Biochemist: The target is a Tox-REase-7 domain-containing protein from Cytophagales: MEKEAFIPLVVKWAKSHGFKEIQANMEGYETPKSYERAADNTRFTPDVTGVNMFNRHYLEVCVKSDEMRANISKWKLLSELAGMKGAKLYLMAPRGHVRFAREAVDQYNIPAEVVKID

The starting nanobody is: EVQLVESGGRLVRTGGSLRLSCAASGLTFGSLYRSWFRQAPGKEREVVADISYRNGFPWHADFVKGRFTISRDNAKNTVYLQMNSLKPEDTAVYYCARLSLLENYLTDHWGQGTQVTVSS

Structure prediction before any mutation:
Amino acid sequence: MEKEAFIPLVVKWAKSHGFKEIQANMEGYETPKSYERAADNTRFTPDVTGVNMFNRHYLEVCVKSDEMRANISKWKLLSELAGMKGAKLYLMAPRGHVRFAREAVDQYNIPAEVVKID
Amino acid sequence: EVQLVESGGRLVRTGGSLRLSCAASGLTFGSLYRSWFRQAPGKEREVVADISYRNGFPWHADFVKGRFTISRDNAKNTVYLQMNSLKPEDTAVYYCARLSLLENYLTDHWGQGTQVTVSS
Repeated sequence: MEKEAFIPLVVKWAKSHGFKEIQANMEGYETPKSYERAADNTRFTPDVTGVNMFNRHYLEVCVKSDEMRANISKWKLLSELAGMKGAKLYLMAPRGHVRFAREAVDQYNIPAEVVKID
Repeated sequence: EVQLVESGGRLVRTGGSLRLSCAASGLTFGSLYRSWFRQAPGKEREVVADISYRNGFPWHADFVKGRFTISRDNAKNTVYLQMNSLKPEDTAVYYCARLSLLENYLTDHWGQGTQVTVSS
């Protein structure tokens, strides 16, 4: 199952946990702000963002994939961006991916909260 | 304008130690990471270690874990790479880098590099 299939579950979780002004890479939502890296012209877009307690947080689908190097780089970056603003990165792990998410946080020293989603 | 100046690269014997320094000058607003990369002849540039500007959390690549340590001295706007138990495979030009954000644009700043050579 592609990570995009989990984005609606992340949005549902965010709504039920007090997040407002939700942006998401799915139909019916404003797309989150994209970031561009000049050095290699890569561009990435957060999966979901939402405001809680006046801060915009990042919520990323966290699944095992062949793109781990790119995913780790994205999550480290979003974690730093969130921290600068007093917000958090949430790594939203579907069933079967929670251990992977926790291991990634520990191995790469990523300040993030791992959340299981069903 | 941000300028990064590496220093400390030299010839050392296998098993030896070396400390690299990277001094930064210019504006530091928007900084996310300070990093060390290396590039050996005929190989792609690879990340060795990085350190969060905000909280000082270090990360080290597996191939150097336990041997190299990144650190920082914010008062001097300097990051260090302590390299122990050096191997010939560590021979490379070492670059420091700074990743910064301005609006939605991520910008890498690179030093000119410092040569580390590890002999048998």

Structural biologist: All structures and outcomes here come from computation, not experiment.

Biochemist: Numbering each chain sequentially, do the binder mutations Tyr33 to His and Asn104 to Met strengthen its predicted hold?

Structural biologist: No, predicted binding gets far weaker. Tyr33 lies against target Lys76 and Glu80, and Asn104 pairs backbones with target Glu36. The variant has no reliable pose to explain the loss. The starting design remains our reference.

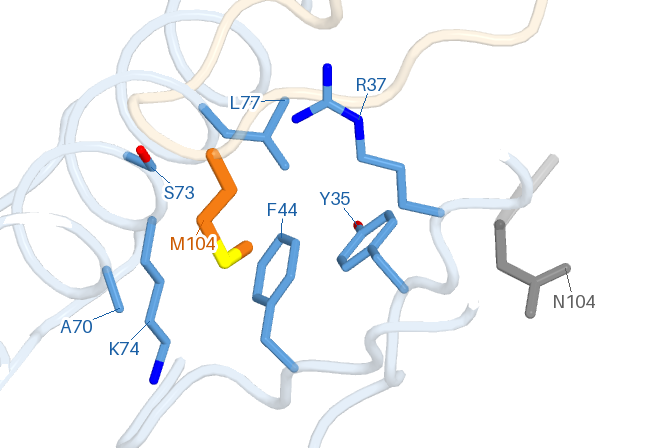
Asn104 to Met, overlaid on the reference pose, with the old side chain gray, the new orange, and target residues including Tyr35 and Phe44 blue. These views use one predicted model apiece and draw its polar contacts as dashes; the discussion ignores those that don't recur across predictions.

Biochemist: Do Asp50 to His and Leu106 to Lys leave binding intact?

Structural biologist: No, they severely impair modelled binding and leave the pose uncertain. Asp50 forms a salt bridge with target Lys76, while Leu106 nestles against target Arg37, Phe44 and Leu77. Removing the acid and putting a positive charge beside arginine could both hurt.

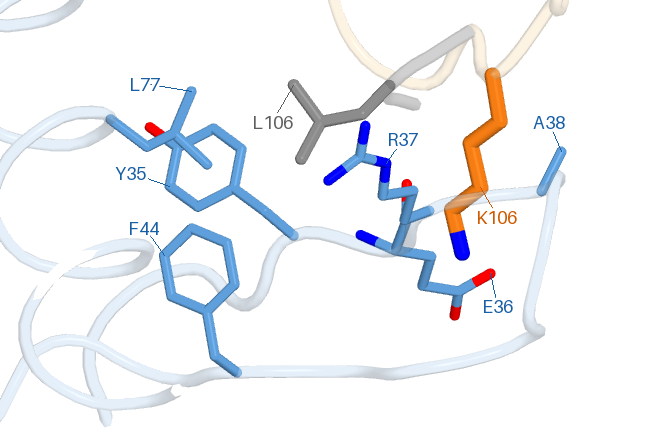
Leu106 to Lys, overlaid on the reference pose, near target Arg37, Phe44 and Leu77.

Biochemist: Do Phe29 to Gly and Pro58 to Thr strengthen binding?

Structural biologist: No, computed binding weakens. Position 29 has no steady contact either way, and Thr58 keeps the backbone hydrogen bond to target Asn109. Binder Arg54 loses its salt bridge to target Glu80, perhaps through a loop shift.

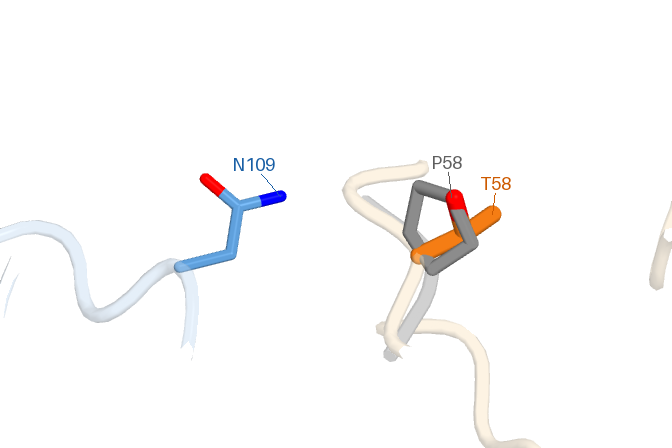
Pro58 to Thr beside target Asn109.

Biochemist: Would ordering Arg54 to His with Tyr105 to Ile give me a better binder?

Structural biologist: Yes, a better predicted binder, and our new reference. In CDR2, the Arg54 salt bridge and Ser52 hydrogen bond to target Glu80 give way to hydrogen bonds from Tyr53, His54 and Asn55. In CDR3, position 105 shifts from target Glu36 to Ala38. Either mutation could be responsible.

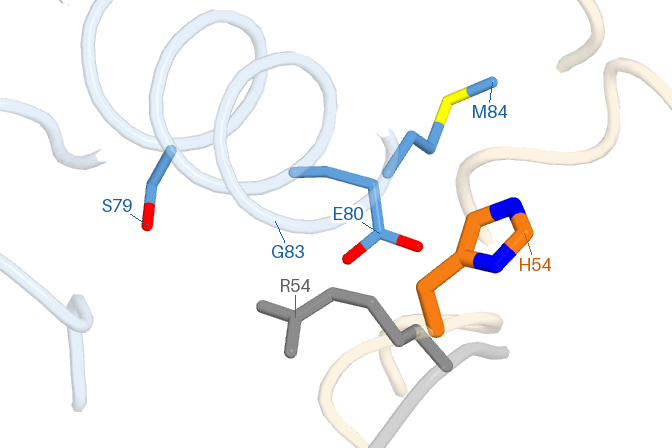
Arg54 to His near target Glu80, Gly83 and Met84.

Biochemist: Do Trp59 to Phe and Asp108 to Gln tighten the binder's hold?

Structural biologist: No, the modelled hold is far weaker. Phe59 still meets target Tyr108, though with a smaller ring, and neutral Gln108 loses the salt bridge to target Arg37. That lost charge pair plausibly contributes.

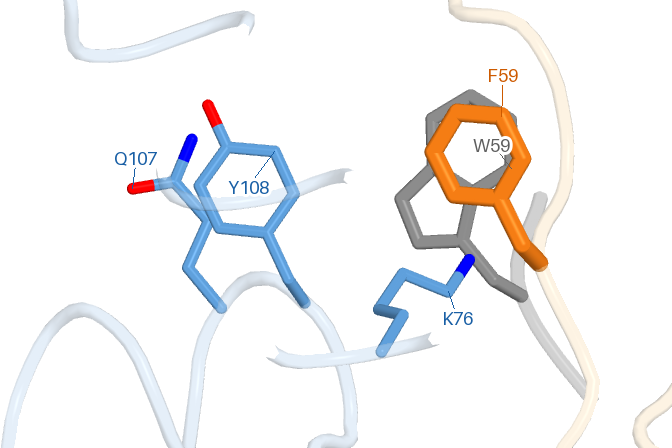
Trp59 to Phe near target Lys76, Gln107 and Tyr108.

Biochemist: Does binding survive Leu32 to Asp with Ile105 to Thr?

Structural biologist: No, predicted binding suffers badly, with no dependable pose. Leu32 in CDR1 rests on target Glu80 and Leu81, where aspartate might face both repulsion and a greasy neighbour. Threonine also offers target Ala38 less nonpolar surface.

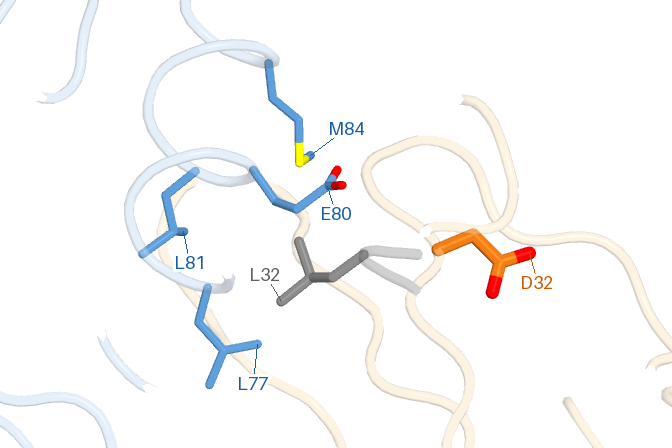
Leu32 to Asp near target Glu80, Leu81 and Met84.

Biochemist: Do Tyr53 to Ser and Ile105 to Val strengthen binding?

Structural biologist: No, computed binding stays about the same, so the reference stands. Ser53 keeps the backbone hydrogen bond to target Glu80, which needs no ring, and Val105 still reaches target Ala38.

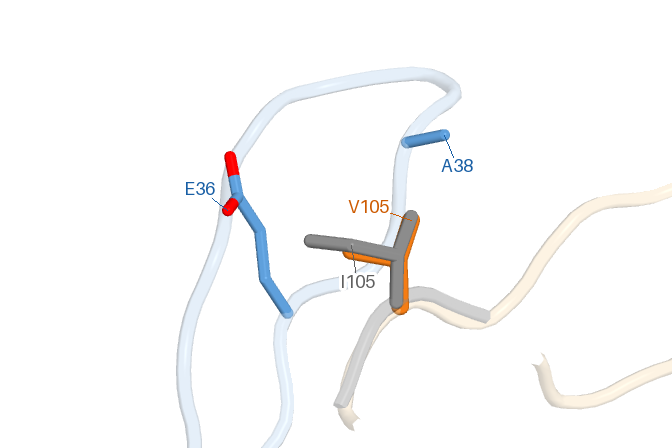
Ile105 to Val beside target Glu36 and Ala38.

Biochemist: Would Tyr53 to Asn with Asn104 to Val be a better binder to order?

Structural biologist: No, it is predicted to be far worse, and cannot be placed reliably. Tyr53 bonds to target Glu80 through its backbone; Asn104 touches target Tyr35 and pairs backbones with Glu36. Both trials replacing Asn104 fare badly, suggesting its side chain matters, though neither isolates it.

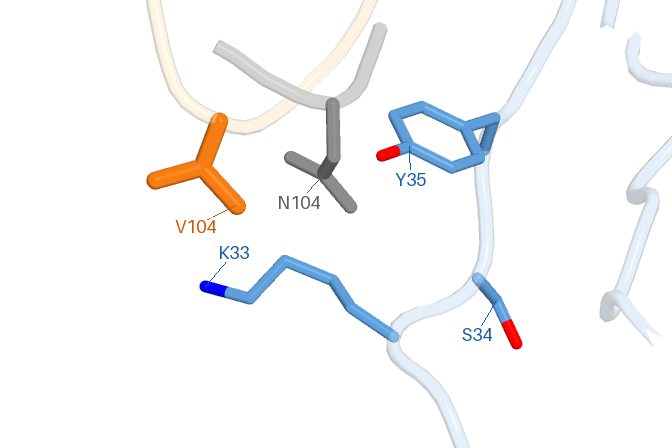
Asn104 to Val near target Lys33, Ser34 and Tyr35.

Biochemist: Do Leu32 to Tyr and Ile105 to Glu strengthen the grip on the target?

Structural biologist: No, the expected grip is much weaker, and the pose is unresolved. Tyrosine may crowd leucine's spot on target Glu80 and Leu81, while glutamate brings charge to a nonpolar contact with target Ala38.

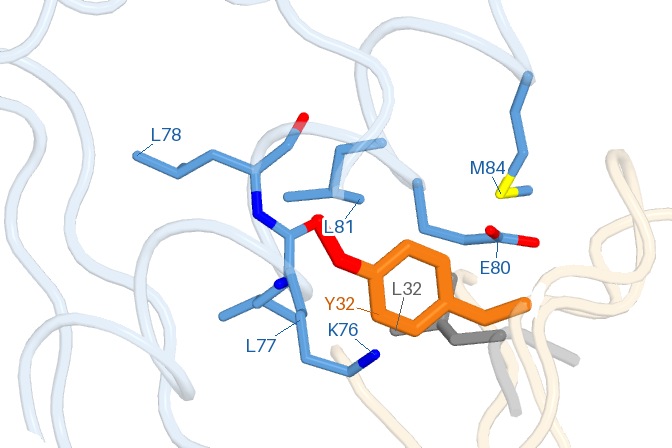
Leu32 to Tyr near target Leu77, Glu80, Leu81 and Met84.

Biochemist: Do Tyr33 to Phe and Phe57 to Tyr leave binding intact?

Structural biologist: Yes, and they improve predicted binding, making this the reference. Phe33 gives up a hydrogen bond to the target's Lys76 backbone but still lies against Lys76 and Glu80, so the hydroxyl seems dispensable. Tyr57 stays on target Pro111, and binder Leu32 regains contact with target Met84. The credit cannot be divided.

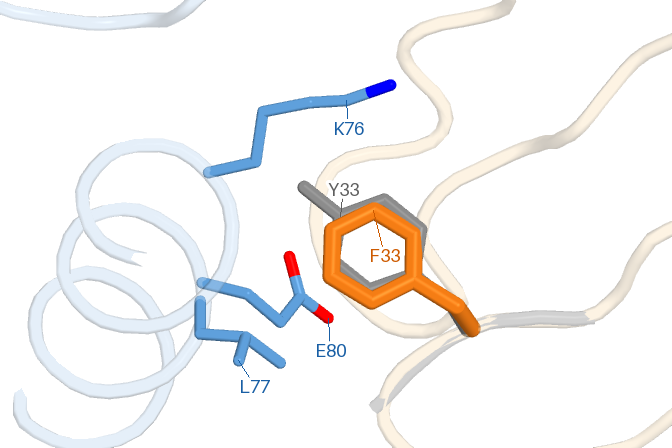
Tyr33 to Phe near target Lys76, Leu77 and Glu80.

Biochemist: Do Gly30 to Asp and Pro58 to Thr strengthen binding?

Structural biologist: No, modelled binding gets weaker. Neither residue at 30 steadily touches the target, and position 58 keeps its backbone bond to target Asn109. The contacts don't explain the decline.

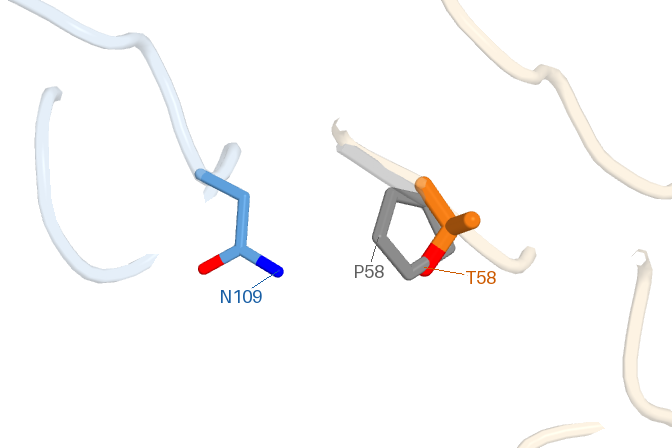
Pro58 to Thr with target Asn109.

Biochemist: Would ordering Phe33 to Glu with Ser52 to Asn get me a better binder?

Structural biologist: No, a far worse one by prediction. Glu33 gains a salt bridge to target Lys76 and Asn52 leans on target Glu80, but the ring's packing disappears, as does binder Asn55's hydrogen bond to Glu80. The new charge pair apparently cannot compensate.

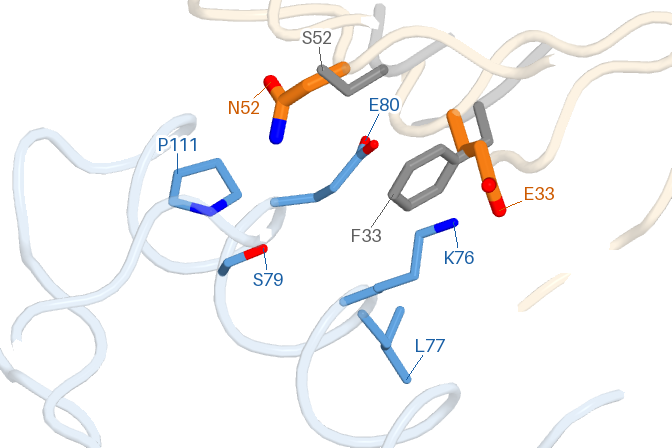
Phe33 to Glu and Ser52 to Asn near target Lys76 and Glu80.

Biochemist: Do Tyr53 to Ser and Asn55 to Thr make the binder hold on more firmly?

Structural biologist: No, predicted binding stays roughly where it was, and neither is kept. Ser53 preserves the backbone bond to target Glu80. Thr55 loses its hydrogen bond there, perhaps offset by new contacts between binder His54 and target Gly83.

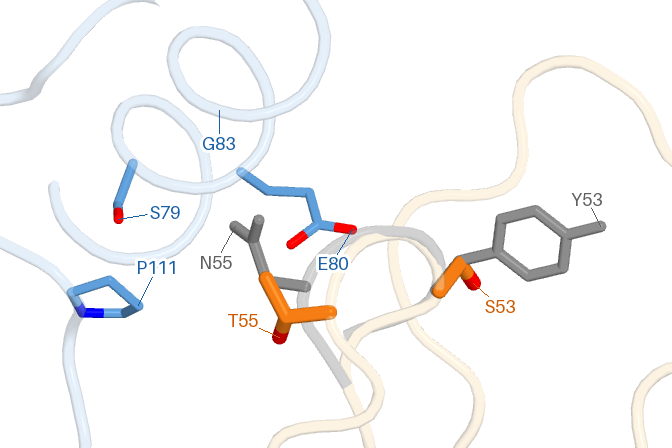
Asn55 to Thr and Tyr53 to Ser near target Ser79, Glu80 and Gly83.

Biochemist: Is binding preserved with His54 to Arg and Leu99 to Asp?

Structural biologist: No, computed binding drops sharply, without a trustworthy pose. His54 contacts target Glu80 and Met84, and Leu99 rests against target Arg37. The starting design accommodates Arg54, so I suspect the lost leucine packing, but this trial cannot separate the two.

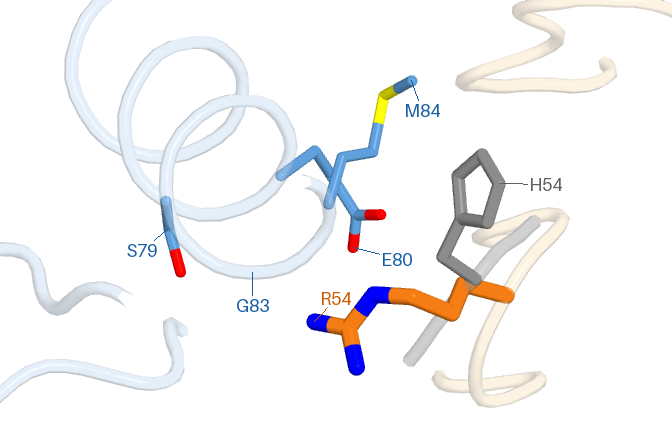
His54 to Arg near target Glu80, Gly83 and Met84.

Biochemist: Do Leu101 to Met and Asp108 to Tyr strengthen binding?

Structural biologist: No, predicted binding gets far weaker. Met101 keeps contact with target Tyr35 and adds Leu81, but binder Tyr108 only grazes target Arg37. Again, losing that salt bridge accompanies a large decline.

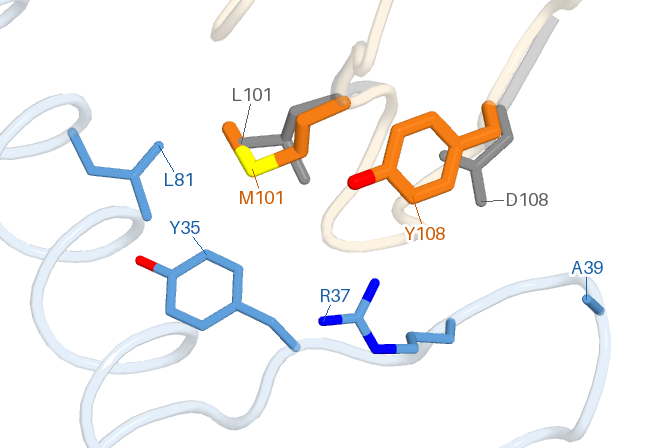
Leu101 to Met and Asp108 to Tyr near target Tyr35, Arg37 and Leu81.

Biochemist: Would ordering Ser52 to Gly with Pro58 to Thr give me a better binder?

Structural biologist: Yes, a better predicted binder, which becomes the reference. Position 52 still just brushes target Glu80, and Thr58 keeps the bond to target Asn109. Binder Asn55 switches its hydrogen bonding from target Glu80 to Ser79, and binder His54 settles onto target Gly83. Glycine may let CDR2 adjust; Thr58 also appears in two poorer variants, so its contribution is unclear.

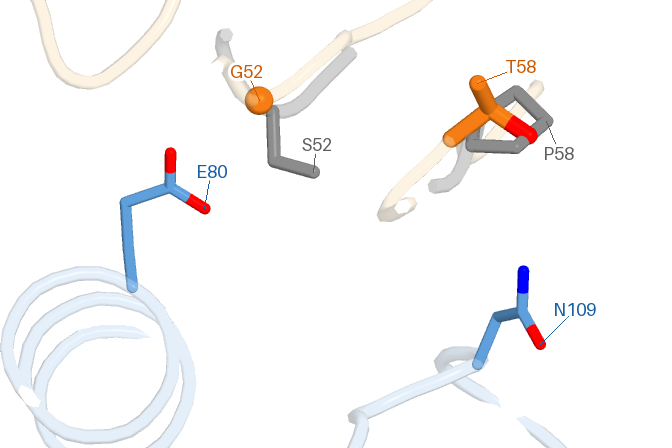
Pro58 to Thr and Ser52 to Gly near target Glu80 and Asn109.

Biochemist: Which design is best overall?

Structural biologist: That one, predicted to bind far better than the start. It carries Phe33, Gly52, His54, Tyr57, Thr58 and Ile105: EVQLVESGGRLVRTGGSLRLSCAASGLTFGSLFRSWFRQAPGKEREVVADIGYHNGYTWHADFVKGRFTISRDNAKNTVYLQMNSLKPEDTAVYYCARLSLLENILTDHWGQGTQVTVSS

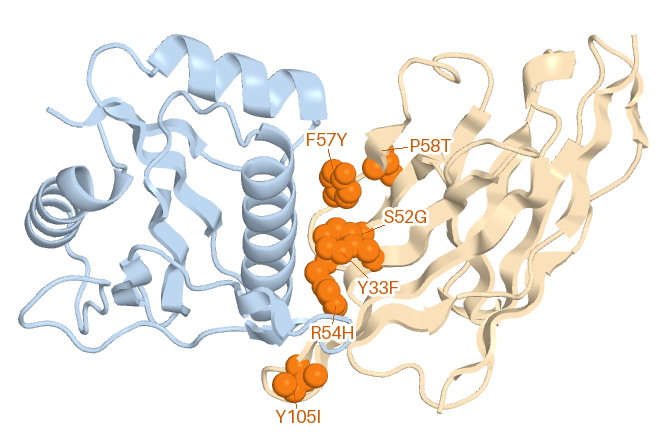
The final complex, with the target pale blue, the binder pale orange and side chains that differ from the start as orange spheres.

Biochemist: What does this target want from a binder?

Structural biologist: The predictions favor nonpolar Leu32 and Phe33 against the target helix spanning Lys76 to Met84, with acidic Asp50 paired to target Lys76. In CDR2, they favor a small residue at 52, backbone bonds from 53 and His54 to target Glu80, and aromatic rings at 57 and 59 on target Pro111 and Tyr108. In CDR3, they favor Leu101 on target Tyr35, Asn104 and Leu106 pairing backbones with target Glu36, and Asp108 facing target Arg37.

Binder positions 53 and 55 seem to allow some variation, and 105 suits isoleucine or valine. Since the mutations come in pairs, these are inferences, but the predictions argue against charges at binder positions 32, 33, 99, 105 and 106, extra bulk at 32, and replacing Asp50, Asn104 or Asp108.